Designing a minibinder against a carboxypeptidase regulatory-like domain

The target is a carboxypeptidase regulatory-like domain-containing protein from Pseudomonadota, possibly represented here by a single domain. Its binding site is a face of strands bordered by loops, and the binder is a helical protein of 93 residues.

Target sequence: MTISGVVEDAAGRPAPYARVFFVSAPAAMPDTALLTGEDGSFTLSVPVAGNYQIGINADGHPPLTAHAVAGAGQGAPLRLKLAPQ

Starting binder: SSKEEMKEIYKAMTKMFRKFLKKAKEKGEISDERDKELRQAFGTFLSYAEKNPNYIFGFPDSEPGRVFVDYLEENEDELSEEELKILNLLRRR

The two are predicted to dock like this:
């Protein structure tokens, strides 16, 4: 079960090597994270369906928090846009 | 202070890691799947290290750290002064 998406800078270009991590989850989980790819993409593995809050930190940008849904009721992959530098 | 200094170190490590992975992919030395695994492992390390700076001293013993340090040592002649400082930090533990 996954939460996926793309992180973009303020100009709509990919934000590579941004750190994506969990801020809140429906159940306790390990502090797992990842760095986005060159195309800004990410895929987070999650153990439990429900509502998550994810955080995104990228050099030169303010922190971003986004709501994500895993499992039933899950929408399209996220498109997350970082605030300007 | 110490927290701000560590942030700068983590930023430098991330830039170096990106450079390493890019070069390894260009050479065909890592697969797309392996690239994702390493980026997840490194991102997870950064999250732990943000909470406890002492995690950097264990990084070279982890799989992503071993791979990263080996790459830097193989390319030591090409490293900048700043990159050399990071490599030396990781080797001293």
């Amino acid at each position: 079960m996954t939460i996926s998406g793309v992180v973009e800078d303020a100009a709509g270009r990919p934000a590579p090597y941004a750190r994506v991590f969990f801020v809140s989850a429906p159940a306790a989980m390990p502090d797992t994270a990842l760095l986005t790819g060159e195309d800004g993409s990410f895929t987070l593995s999650v153990p439990v369906a429900g509502n998550y809050q994810i955080g995104i930190n990228a050099d030169g940008h303010p922190p971003l928090t986004a709501h994500a849904v895993a499992g039933a009721g899950q929408g399209a992959p996220l498109r997350l846009k970082l605030a300007p530098q | 202070s110490s927290k701000e200094e560590m942030k700068e170190i983590y930023k430098a490590m991330t830039k170096m890691f990106r450079k390493f992975l890019k070069k390894a992919k260009e050479k065909g030395e890592i697969s797309d799947e392996r690239d994702k695994e390493l980026r997840q492992a490194f991102g997870t390390f950064l999250s732990y290290a943000e909470k406890n700076p002492n995690y950097i001293f264990g990084f070279p013993d982890s799989e992503p750290g071993r791979v990263f340090v080996d790459y830097l040592e193989e390319n030591e002649d090409e490293l900048s002064e700043e990159e050399l400082k990071i490599l030396n930090l990781l080797r001293r533990r």

The target's strands present Tyr17, Leu34, Leu35 and the positively charged Arg19, while its loops supply the acidic Asp31, Glu38 and Asp59. The starting binder meets this face with its first two helices. Every structure and binding outcome described here comes from computation, not experiment. Each round makes several swaps in the current lead, initially the starting binder, and is judged against that lead.

1. Lysine 11 goes to alanine, glutamate 29 to leucine and glutamine 40 to glutamate. Predicted binding is greatly reduced. On the first helix, Ala11 gives up a salt bridge to the target's Asp59 and only grazes it. Loop position 29 stays clear of the target. On the second helix, Glu40 still rests against target Leu34, perhaps an awkward place for a charge, and binder Leu46 loses its contact with target Leu35.

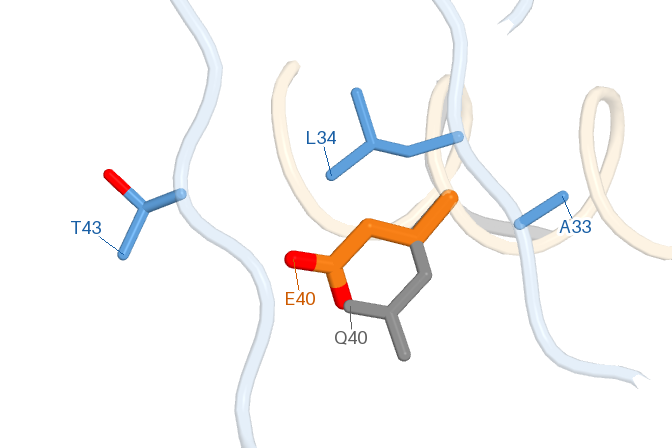
Glutamine 40 to glutamate beside target Ala33, Leu34 and Thr43, with the old side chain gray, the new one orange and target residues blue. These views use one predicted model apiece and draw its polar contacts as dashes; a bond that most other predictions lack is treated as absent in the text.

2. Changing lysine 11 to histidine and arginine 39 to glutamate is predicted to weaken binding severely. The variant cannot be placed reliably on the target. In the lead, Arg39 of the second helix lies against target Tyr17, Leu35, Thr36 and Gly37, and hydrogen-bonds to the backbone of Leu35. A shorter, oppositely charged side chain probably cannot fill that space, though the Lys11 salt bridge is removed too.

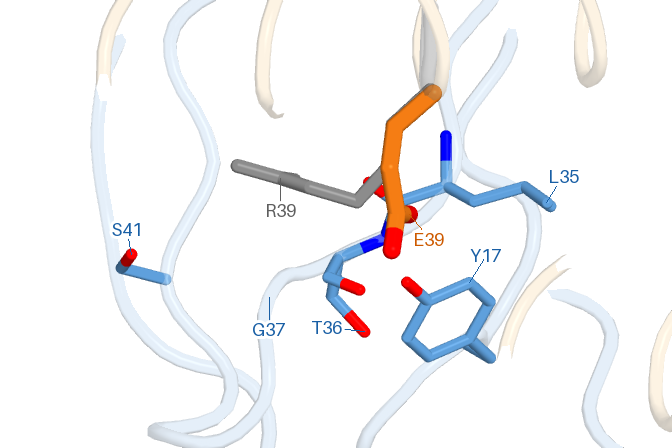
Arginine 39 to glutamate, overlaid on the earlier pose near target Tyr17, Leu35, Thr36 and Gly37.

3. Arginine 18 becomes serine and aspartate 35 becomes proline. Predicted binding falls steeply, leaving no dependable model of the complex. Arg18, on the first helix, normally covers target Pro16 and Tyr17 and pairs with Glu38, and serine has neither the reach nor the charge for this. The binder's Asp35 only brushes Tyr17, but proline there could distort the second helix.

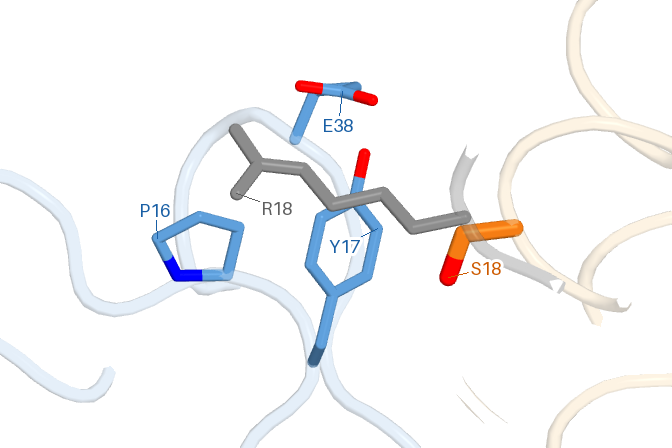
Arginine 18 to serine, with target Pro16, Tyr17 and Glu38.

4. The swaps are phenylalanine 17 to tyrosine and leucine 46 to phenylalanine. Predicted binding is much reduced, and the binder's position becomes uncertain. In the lead, Phe17 of the first helix skims the target's Tyr17, while Leu46 of the second sits against target Leu35. An added hydroxyl or a bulkier ring may disturb this nonpolar fit.

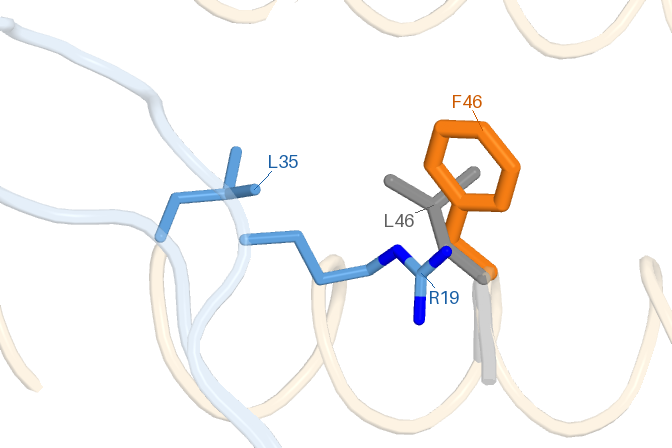
Leucine 46 to phenylalanine, near target Arg19 and Leu35.

5. Along the second helix, arginine 39 goes to lysine, leucine 46 to methionine and glutamate 50 to lysine. Together they are predicted to weaken binding sharply, and no convincing pose emerges. Lysine keeps the charge of Arg39 but lacks its flat, hydrogen-bonding guanidinium group. Methionine reshapes the side chain that meets target Leu35, and Lys50 replaces the salt-bridge partner of target Arg19 with a like charge. Any of these could contribute.

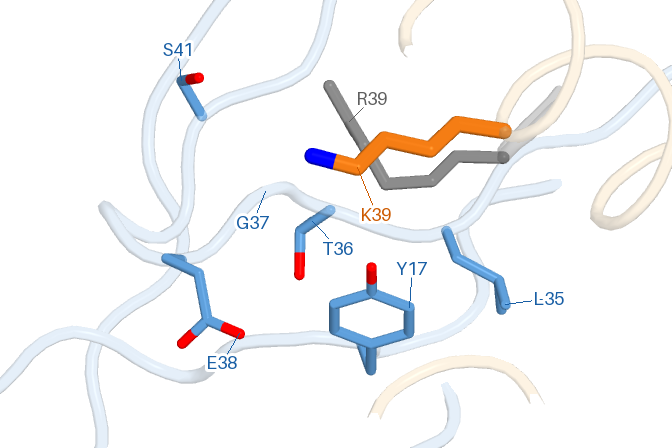
Arginine 39 to lysine, superimposed on the earlier pose beside target Tyr17, Leu35, Thr36 and Gly37.

6. With phenylalanine 42 changed to tryptophan and serine 47 to glutamate, predicted binding drops heavily. The complex is too uncertain to read new contacts from. In the lead, these second-helix residues respectively touch target Leu35 and hydrogen-bond to target Arg19. Tryptophan may be too large, and glutamate, although complementary to Arg19, would bring negative charge toward the target's Asp31.

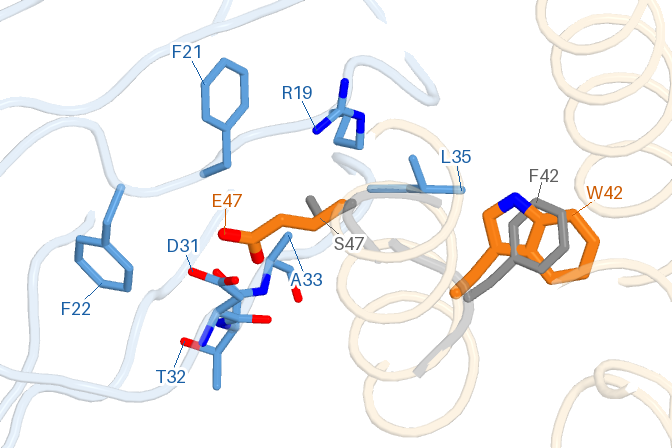
Serine 47 to glutamate and phenylalanine 42 to tryptophan, laid on the earlier pose near target Arg19, Phe21, Asp31 and Leu35.

7. On the first helix, tyrosine 10 becomes isoleucine and alanine 24 becomes glutamate. Predicted binding is improved. Neither original residue has a lasting target contact. Ile10 now just reaches target Arg19, and Glu24 remains outside the interface. Binder Thr14 and Phe42 actually lose their packing on target Tyr17 and Leu35, respectively, so the contacts do not explain the gain. Both swaps are kept, and this variant becomes the current lead.

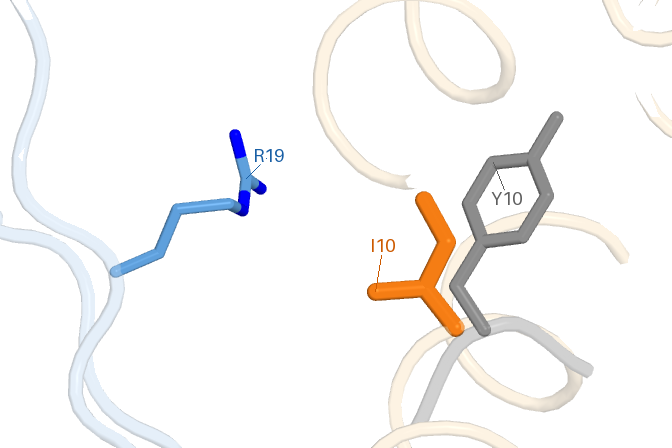
Tyrosine 10 to isoleucine, beside target Arg19.

8. Arginine 18 to tyrosine and leucine 21 to methionine, both on the first helix, are predicted to weaken binding. Met21 lies against target Tyr17 as leucine does. Tyr18 touches Tyr17 and Glu38 but loses the contact with Pro16 and cannot form the salt bridge. Simply touching Glu38 seems a poor substitute for matching its charge.

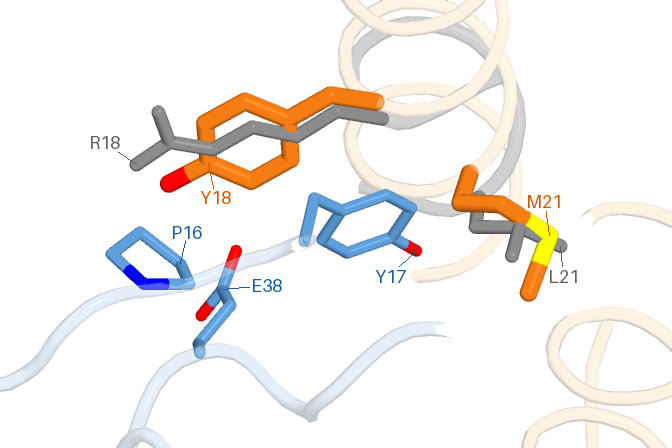
Arginine 18 to tyrosine and leucine 21 to methionine, with target Pro16, Tyr17 and Glu38.

9. Lysine 11 is swapped to glutamate and arginine 18 to isoleucine. Predicted binding is reduced by a wide margin. Glu11 no longer engages target Asp59, and Ile18 retains only Tyr17, so the first helix loses both salt bridges. Binder Lys22 picks up Tyr17 as Leu21 leaves it, Leu46 shifts from target Leu35 to Arg19, and Tyr48 loses a hydrogen bond to the backbone of target Asp31. The disturbance appears to spread across both helices.

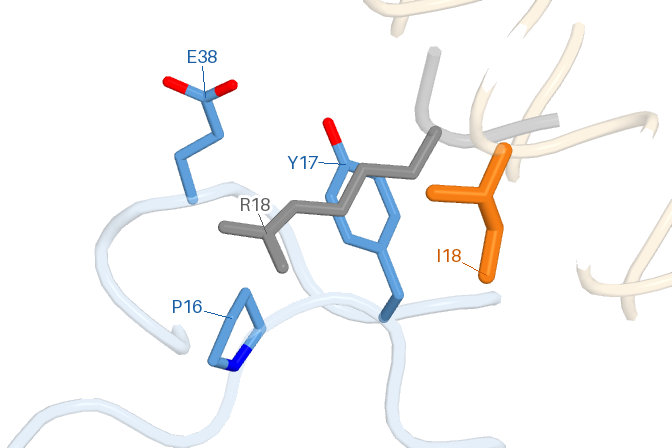
Arginine 18 to isoleucine, near target Pro16, Tyr17 and Glu38.

10. Serine 2 goes to phenylalanine, glutamine 40 to glutamate and leucine 89 to alanine. Binding is predicted to be far weaker, with no trustworthy placement on the target. Positions 2 and 89, on the first and fifth helices, lie away from the interface, though trimming Leu89 might loosen the fold. Gln40 lightly touches target Ala33 and Leu34 in the lead. Glutamate here also features in round 1, which casts suspicion on it without isolating it.

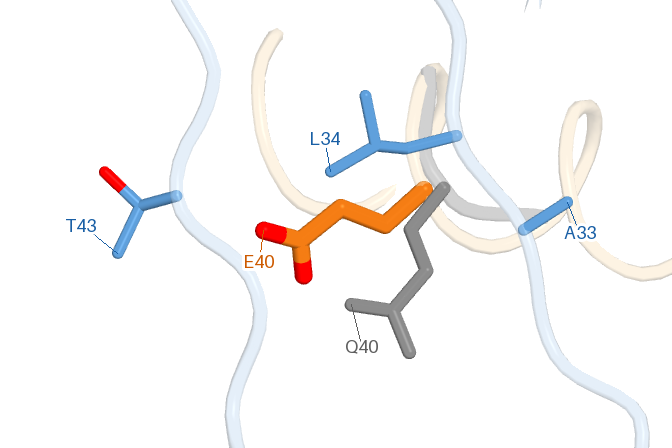
Glutamine 40 to glutamate, set onto the earlier pose beside target Ala33, Leu34 and Thr43.

11. Phenylalanine 17 becomes leucine and arginine 39 becomes histidine. Predicted binding is strongly reduced, and the modelled arrangement is unreliable. The lead's Phe17 makes only glancing contact with target Tyr17 and Leu35, whereas Arg39 spans Tyr17 and the stretch from Leu35 to Gly37. Histidine is probably too short to do the same.

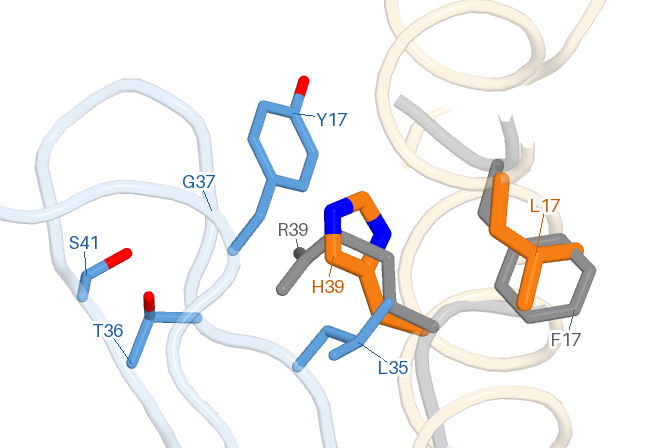
Arginine 39 to histidine and phenylalanine 17 to leucine, with target Tyr17, Leu35, Thr36 and Gly37.

12. This round changes lysine 11 to alanine, aspartate 32 to glutamate and alanine 49 to phenylalanine. The combination is predicted to strengthen binding. Ala11 sits against target Asp59 without a salt bridge, while positions 32 and 49 on the second helix still make no persistent target contact. Binder Leu46 gains contact with target Arg19, and Tyr48 loses its hydrogen bond to the Asp31 backbone. No single swap can be credited, but the Lys11 bridge is evidently dispensable here, suggesting that the loss in round 1 involves the other swaps. All three are carried forward in the new lead.

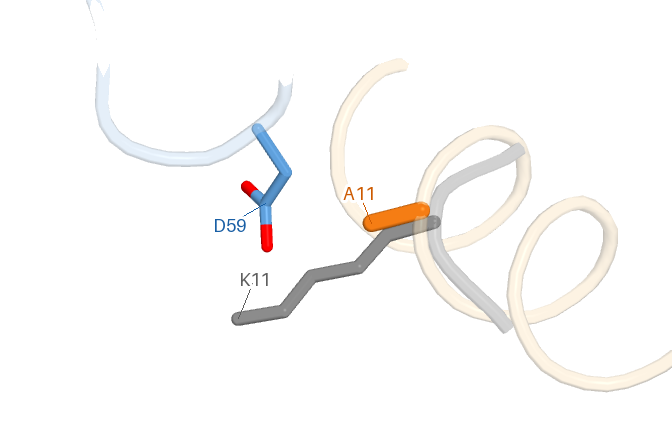
Lysine 11 to alanine, next to target Asp59.

13. Isoleucine 10 goes to lysine, lysine 22 to serine and phenylalanine 42 to leucine. Predicted binding declines drastically. Lys10 puts a positive charge close to target Arg19, where repulsion is likely. Farther along the first helix, Ser22 gives up a faint contact with target Glu38. Leu42 meets target Leu35 more fully than phenylalanine does, but binder Leu46 loses that same partner.

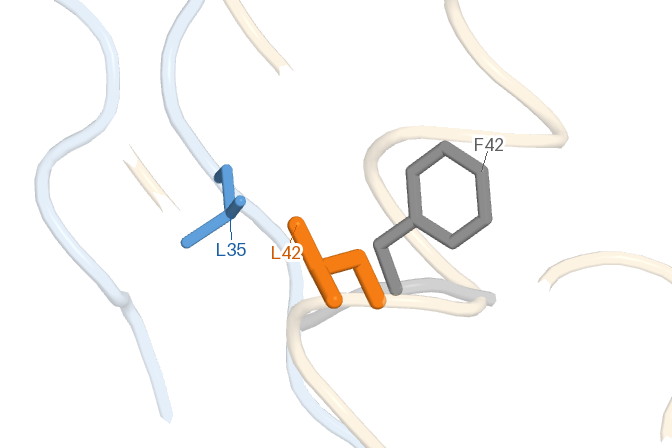
Phenylalanine 42 to leucine, beside target Leu35.

14. On the second helix, serine 47 becomes valine and tyrosine 48 becomes arginine. Predicted binding is essentially unchanged. Val47 trades a hydrogen bond to target Arg19 for packing against Arg19, Phe21 and Ala33. Where tyrosine simply rests on target Asp31, Arg48 forms a salt bridge with it and a hydrogen bond to its backbone. Binder Gln40 loses its packing on target Leu34. Gains and losses may cancel, and the current lead stays.

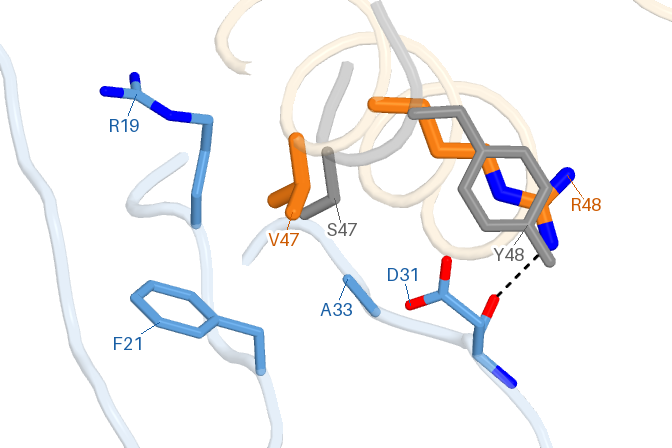
Serine 47 to valine and tyrosine 48 to arginine, with target Arg19, Phe21, Asp31 and Ala33.

15. Arginine 18 is changed to leucine, arginine 39 to lysine and tyrosine 48 to asparagine. Predicted binding is greatly reduced, and the binder finds no well-defined position. Both arginines that meet target Tyr17 are gone, along with the charge that pairs with Glu38 and the ring that lies on Asp31. The result fits the earlier losses at positions 18 and 39.

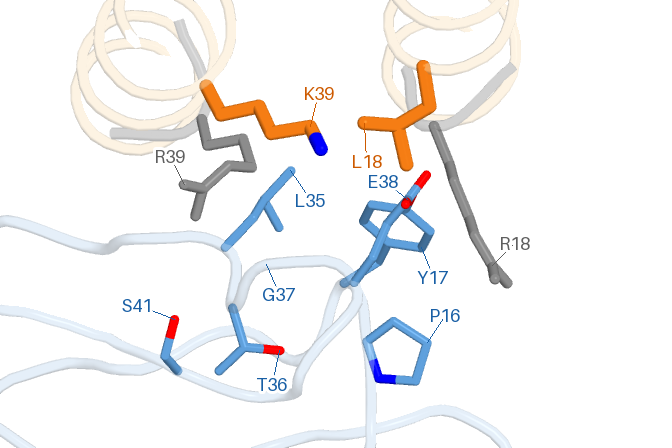
Arginine 39 to lysine and arginine 18 to leucine, near target Pro16, Tyr17, Leu35 and Glu38.

16. Lysine 22 to arginine and leucine 46 to methionine are predicted to weaken binding. Arg22 turns a faint contact with target Glu38 into a salt bridge. Binder Phe17 also settles against target Tyr17 and Leu35, and Thr44 against target Thr32. Met46, however, leaves Leu35 and only skims Arg19, both of which leucine packs against. That loss may outweigh the additions.

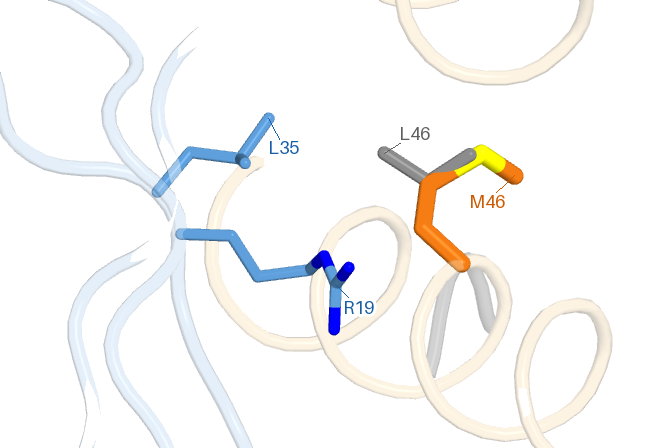
Leucine 46 to methionine, with target Arg19 and Leu35.

The best design is the lead from round 12. It carries tyrosine 10 to isoleucine, lysine 11 to alanine, alanine 24 to glutamate, aspartate 32 to glutamate and alanine 49 to phenylalanine. Its interface is modelled with confidence, and its predicted binding is much improved over the start.

Final binder: SSKEEMKEIIAAMTKMFRKFLKKEKEKGEISEERDKELRQAFGTFLSYFEKNPNYIFGFPDSEPGRVFVDYLEENEDELSEEELKILNLLRRR

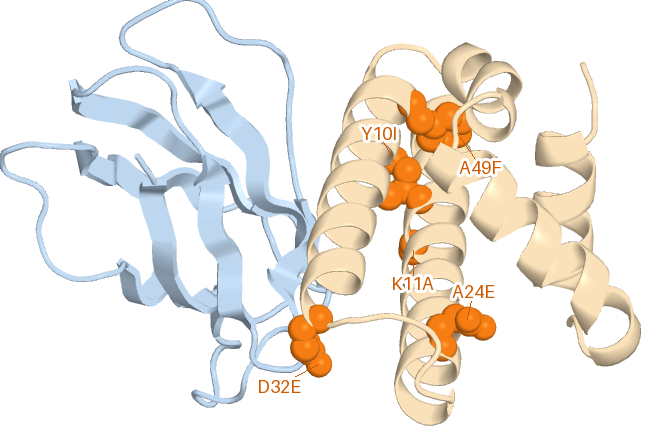
The whole final complex, with the target pale blue, the binder pale orange and side chains that differ from the start as orange spheres.

Since no swap is tested alone, the preferences of this target are inferences. The predictions favor arginine at binder position 39, lying across target Tyr17 and Leu35 to Gly37, and arginine at 18, covering Pro16 and Tyr17 while pairing with Glu38. Every variant that replaces either has weaker predicted binding. They also favor leucine at 46, fitted against target Arg19 and Leu35, over methionine or phenylalanine.

Around these positions, the best design keeps binder Leu21 on target Tyr17, neutral Gln40 on Leu34 and Thr44 hydrogen-bonded to the Ala33 backbone. Binder Glu50 and Lys51 supply opposite charges to target Arg19 and Asp31. Position 11 can be as small as alanine, and positions 47 and 48 accept either serine with tyrosine or valine with arginine. The predictions argue against positive charge near Arg19 at positions 10 and 50, glutamate at 40, proline within the second helix, and adding a peripheral salt bridge at the expense of packing on Leu35.